User: The target is a type II toxin-antitoxin system RelE/ParE family toxin from Planctomycetota, possibly just one domain: MRFHVRTLSRADRDVHGILSYIAEHSKEGATAWARAYDNALARLEKSADSFPFAIENEYVDFEVREILFKTRRGLVYRALFTIRETTVYVLHVRGPGQNLLDENELRRPK

The starting binder is a nanobody: EVQLVESGGGVVQPGGSLRLSCVASRISFRLFEMAWYRQTPGNQRDWLATITVKGKTDYADSVKGRFTVSRDNAKNTVYLQMNSLRPEDTALYYCRDDIIDYWGQGTLVTVSS

In silico complex, binder last:
């Protein structure tokens, strides 16, 4: 593995909210979503620096990248992350139709 | 199919110890808070302990100091170490994920002399 992936508290809360929402309608859907997110984290462990910069870079003073992921028939989600040396910090996880983040929402990890 | 399977229950004397295990399959275990509950006949399930994805724990007052919850994400397993057992700890013990609401079938703990 080239990177150590750490999810920050906000990203964990985003994931919890998404899973809770999906689980209200489909336990199987929530399980599949969790697997897709876990697979996305594994892809970051291998090659986080190969993923494109997020458009939010226009609004913040540090480099932010994005990874897109979905279940087979589900909607596309995006995880926002930054790389510091060999550590990946997952900052946010956003669902479809959510607005872009600005400097008040997206902050450099400590 | 997602399954949570508890084990480690049995008969023990007051003051004794047991370690319960809950093995999860077909779920991305590391993403979920896990909890332990217990149930006696005619009553609702009582929350005992929770362990977060980052390993932070919380306990019901009735078991604080006697029970310890832990997890091993490599084995998809959550544990409940139960010490200083009392007859009132006799119950069917369940594990549960906190988001999707899957439950195990339970493992029976009997504390009697």

Where does it sit?

Advisor: Mostly on target helices, covering L19, A23, A30 and A34, with charged D12, K27 and D38 nearby and T7 on a strand. Numbering is sequential along each chain, with no antibody scheme. All structures and binding effects here are computed, not measured, and may be mistaken. Each round compares a mutated binder with the reference, the best design so far.

User: How do I99Q and D101E together affect the predicted favourability of binding?

Advisor: It drops sharply. In CDR3, I99 lies against target H16 and L19, and D101 makes a backbone hydrogen bond to target K27. The variant has no reliable pose. Polar glutamine may suit the leucine poorly, but the two effects cannot be separated.

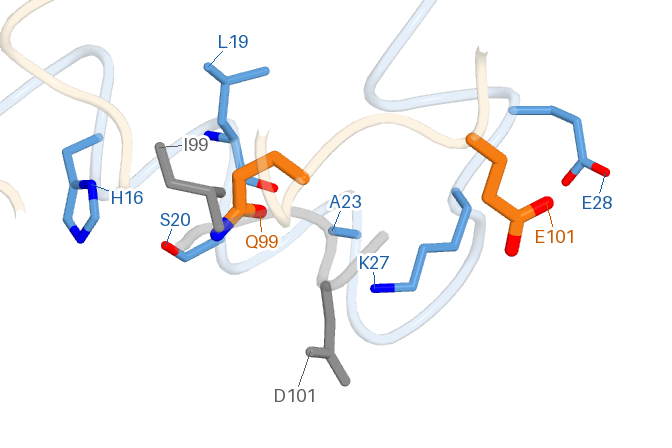
I99Q and D101E near target H16, L19 and K27, with old side chains gray, new ones orange and target residues blue. Throughout, dashed lines are the polar contacts of just the one model drawn; the text goes by what most predictions agree on, which may be fewer bonds.

User: Evaluate R26K with I100W against the reference.

Advisor: It probably underperforms by far. R26, in CDR1, only grazes target T31 and R35, whereas I100 nestles among target A23, K27, A30 and T31. The variant cannot be placed with confidence. Tryptophan may be too bulky there, though R26K could also contribute.

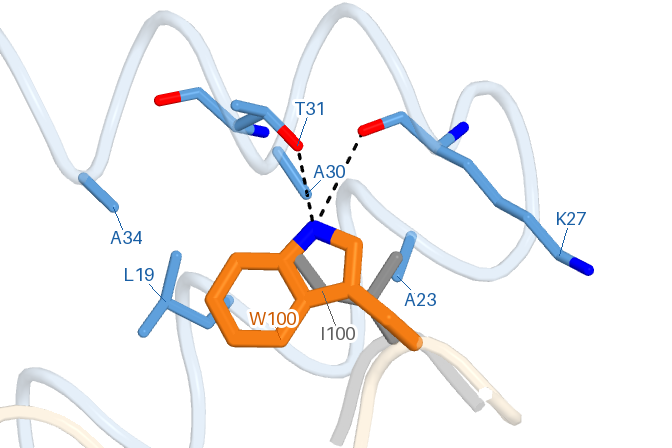
I100W with target A23, K27, A30 and T31.

User: Is predicted binding lower or higher after I99V and Y102S?

Advisor: Much lower, with no dependable pose. Both CDR3 side chains shrink, plausibly covering less of target H16 and L19 at position 99, and less of target K27, where Y102 rests.

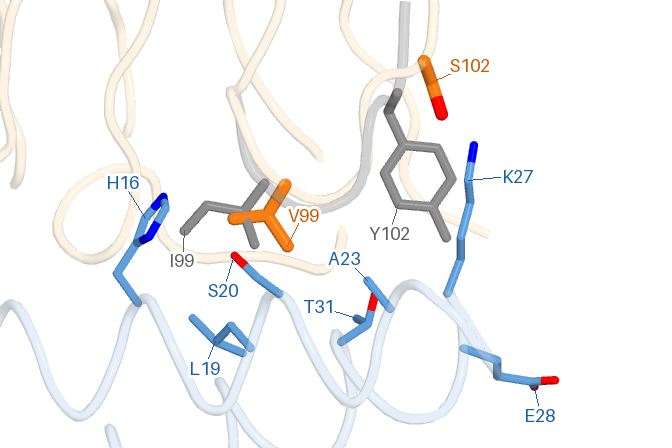
I99V and Y102S with target H16, L19 and K27.

User: Gain, loss or no change from I99Y alone?

Advisor: A large predicted loss. Tyrosine puts a larger, aromatic side chain where isoleucine meets target H16 and L19. No clear pose emerges in this background, so contacts cannot show why.

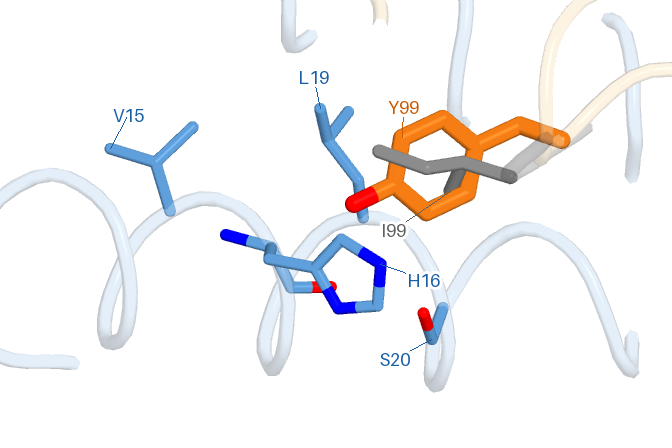
I99Y laid onto the earlier design's pose, beside target H16, L19 and S20.

User: What do F32Y and K54R do to the computed favourability of binding?

Advisor: It goes down, and the pose becomes uncertain. F32, in CDR1, covers target L19 and A34, a nonpolar patch that may not welcome a hydroxyl. K54, in CDR2, hydrogen-bonds to target T7, including its backbone, and forms a salt bridge with target D12. Arginine keeps the charge but changes the geometry. Either could be responsible.

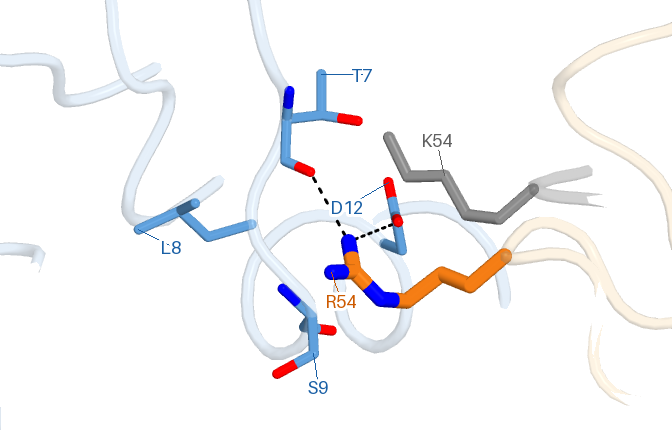
K54R with target T7, S9 and D12.

User: How does L31Y compare with the reference?

Advisor: It probably underperforms. L31, in CDR1, touches target A34 and Y37. Tyrosine keeps Y37, reaches target V15, D38 and L41, and hydrogen-bonds to D38, while binder D98 gains a hydrogen bond to target H16. However, binder positions 28, 31 and 32 all leave target A34, and S28 also leaves D38. The ring seems to gain reach by disturbing its neighbours' fit.

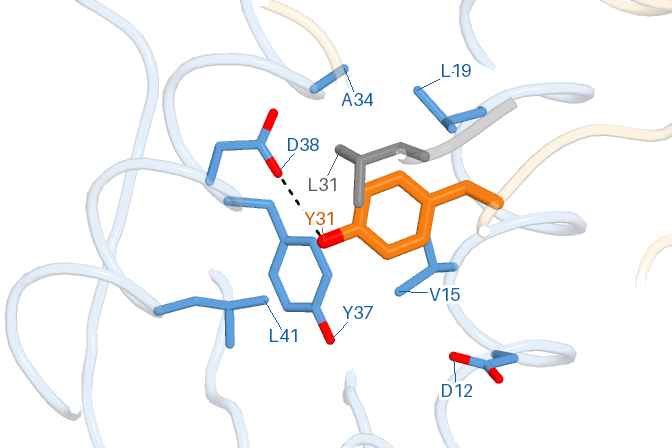
L31Y with target V15, A34, Y37, D38 and L41.

User: Is binding expected to be lower or higher after R26I?

Advisor: Far lower, and no convincing pose remains. R26's faint contact with target T31 and R35 does not explain this. It might matter to the shape or charge of CDR1.

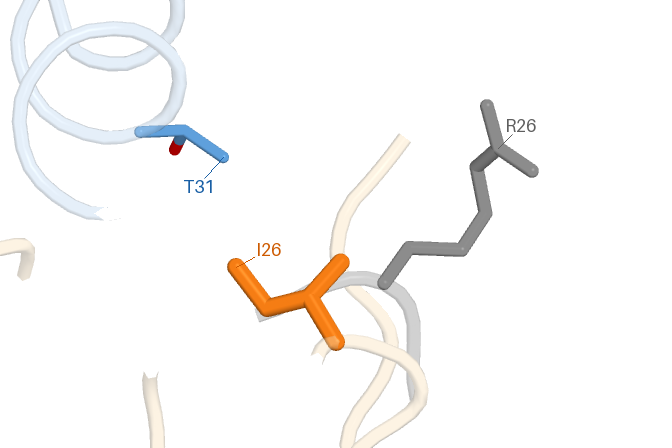
R26I with target T31.

User: Gain, loss or no change from D101Q?

Advisor: Essentially no change is predicted. The backbone hydrogen bond to target K27 gives way to a glancing contact. That bond and the negative charge seem dispensable here, unless their losses offset each other.

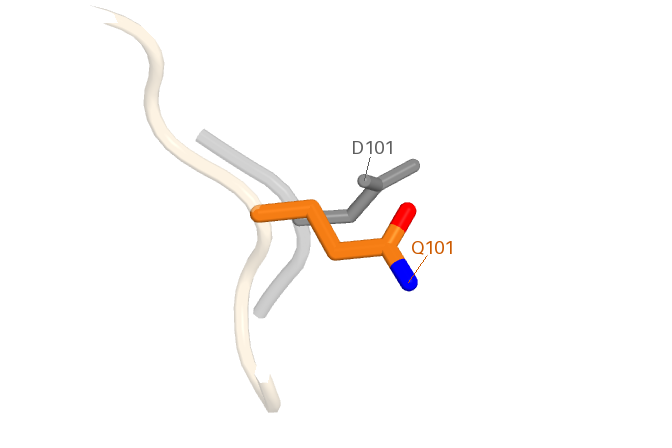
D101Q, with no target residue close enough to draw.

User: How is the modelled favourability of binding affected by D98E with D101S?

Advisor: It goes up. Position 98, in CDR3, has no stable target contact before or after, and S101 keeps the backbone hydrogen bond to target K27. The contacts do not explain the gain, and neither mutation can take sole credit. Both carry forward into the new reference.

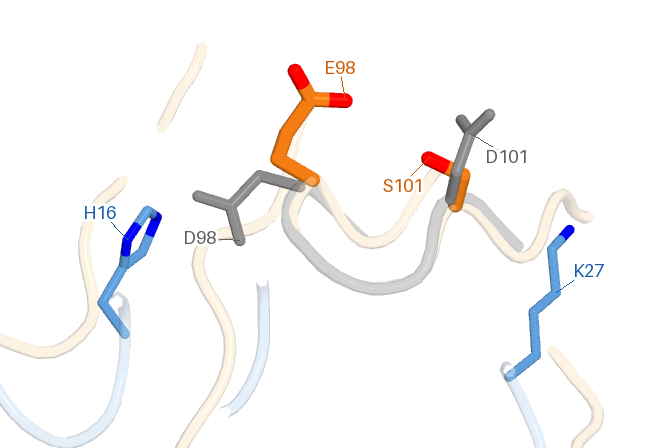
D98E and D101S with target H16 and K27.

User: Evaluate I99L with S101D against that reference.

Advisor: It probably falls far short. L99 keeps target L19 but trades H16 for S20. D101 retains the backbone bond to target K27, and binder S28 gains a hydrogen bond to the backbone of target A34. Yet binder I100 loses target K27, A30 and T31, suggesting that the pair unseats part of CDR3.

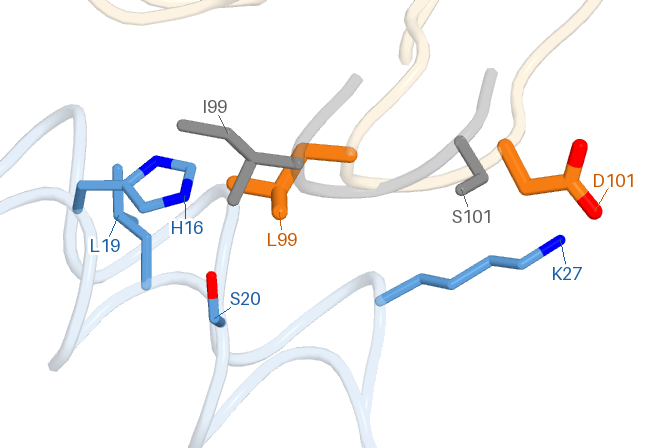
I99L and S101D with target H16, L19, S20 and K27.

User: Does S28R make predicted binding lower or higher?

Advisor: Lower. S28, in CDR1, sits against target A34 and D38. Arginine keeps only D38, forming no salt bridge despite the opposite charge, and binder I100 loses target T31. The long side chain may fit this spot poorly.

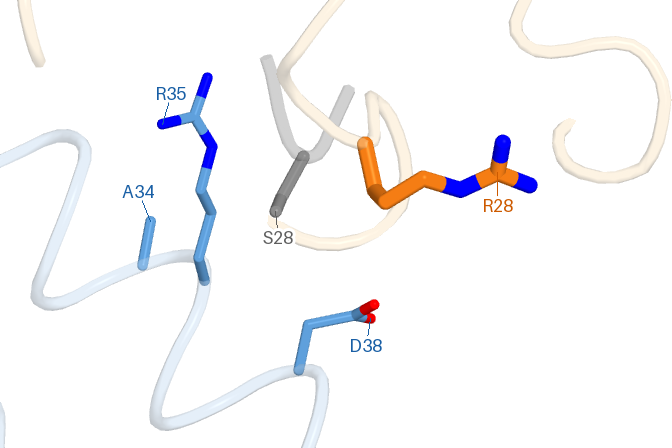
S28R with target A34, R35 and D38.

User: Gain, loss or no change from S28G plus F32A?

Advisor: A large computed loss, with no trustworthy pose. The pair removes the serine side chain beside target A34 and D38 and the ring over target L19 and A34. Lost nonpolar packing is a plausible cause, as is a floppier loop.

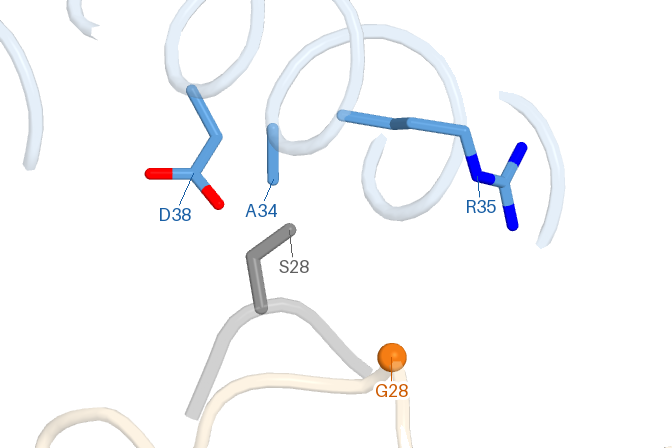
S28G laid onto the earlier design's pose, beside target A34, R35 and D38.

User: How does I99Y affect predicted favourability on the current reference?

Advisor: It goes up, and this becomes the reference. Y99 preserves the packing on target H16 and L19 and adds a backbone hydrogen bond to target S20. Binder L31 gains target D38, while binder S28 loses target A34. The same mutation fares badly before D98E and D101S, so one or both may help the loop accommodate the ring.

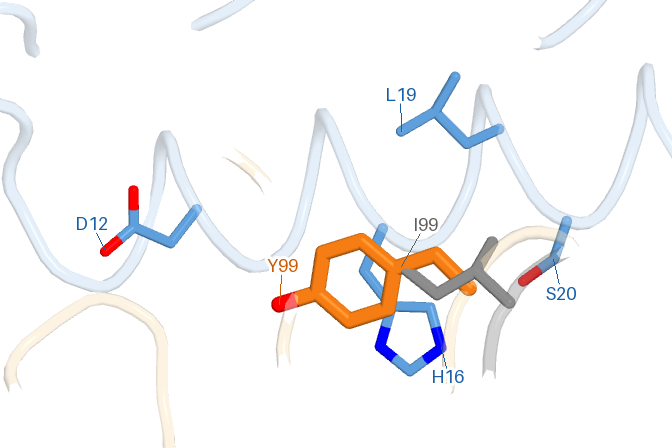
I99Y with target H16, L19 and S20.

User: How does R30G with E98N measure up?

Advisor: It probably underperforms badly, and its placement is unresolved. In the reference, CDR1's R30 forms salt bridges with target D38 and E45, while E98 just brushes target H16. Losing the bridges is the more obvious explanation, but E98N may matter too.

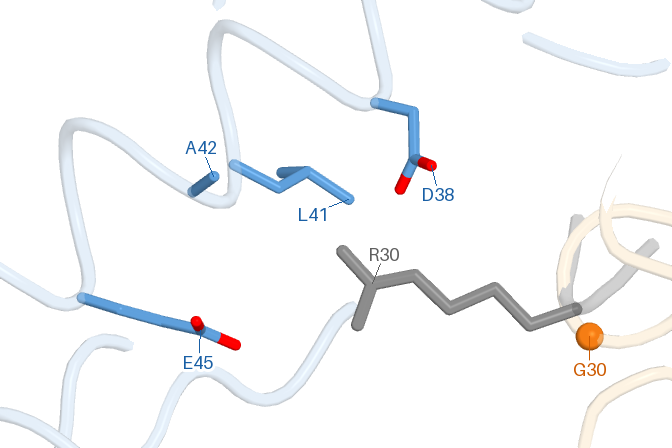
R30G laid onto the earlier design's pose, beside target D38, L41 and E45.

User: Is modelled binding lower or higher after R30S and Y99L?

Advisor: Much lower, without a reliable pose. Serine cannot form salt bridges with target D38 and E45, and leucine removes the ring lying against target H16 and L19. Each could cost something.

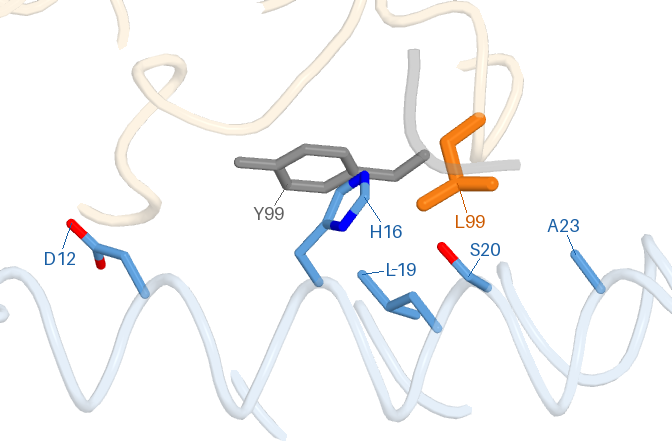
Y99L with target H16, L19, S20 and A23.

User: Gain, loss or no change from R30K with I100K?

Advisor: A large predicted loss, with the pose in doubt. K30 stays positive but may span target D38 and E45 less well than arginine. K100 brings charge to target A23 and A30, beside the already positive K27, which may be the greater problem.

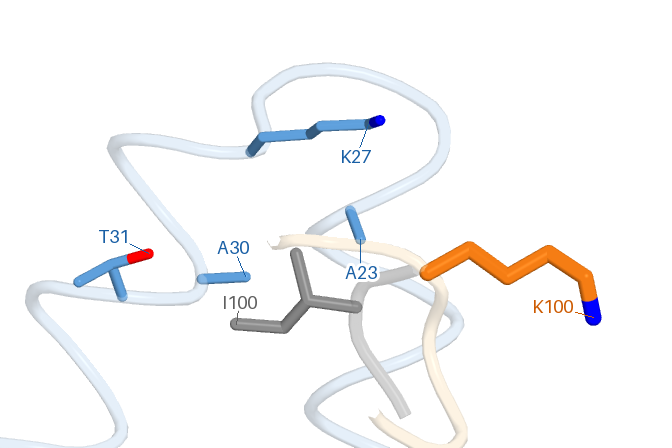
I100K laid onto the earlier design's pose, among target A23, K27, A30 and T31.

User: Which design is best overall?

Advisor: The one carrying D98E, I99Y and D101S: EVQLVESGGGVVQPGGSLRLSCVASRISFRLFEMAWYRQTPGNQRDWLATITVKGKTDYADSVKGRFTVSRDNAKNTVYLQMNSLRPEDTALYYCRDEYISYWGQGTLVTVSS

It is predicted to bind far better than the start, with moderate confidence in the interface.

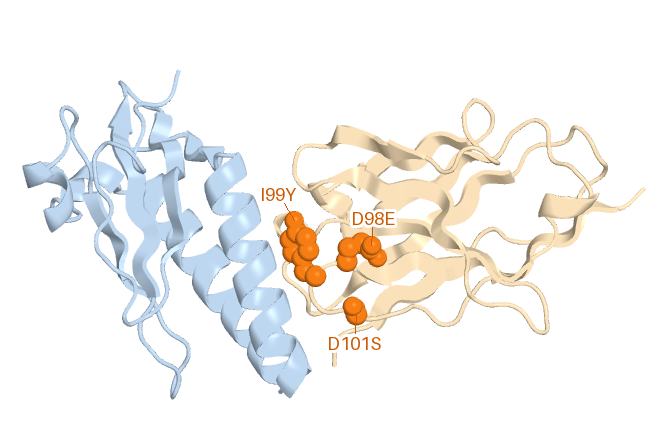
The final complex, with the target pale blue, the binder pale orange and side chains that differ from the start as orange spheres.

User: What does this target want from a binder?

Advisor: The predictions favour nonpolar packing on its helices: binder L31 and F32 around target A34, Y37 and L19, and I100 among target A23, K27, A30 and T31. Tyrosine suits position 99, against target H16 and L19, but is favoured only alongside E98 and S101. Binder Y102 rests on target K27 and hydrogen-bonds to its backbone and to target T31.

They also favour keeping positive side chains at the acidic edges, binder R30 for target D38 and E45 and binder K54 for target D12, though these, like F32, I100 and Y102, are only ever changed in pairs.

They disfavour arginine at binder position 28, tyrosine at 31 and isoleucine at 26, and, less certainly, extra bulk or charge at 100 and a smaller side chain at 32. New contacts seem worthwhile only when the surrounding packing largely survives.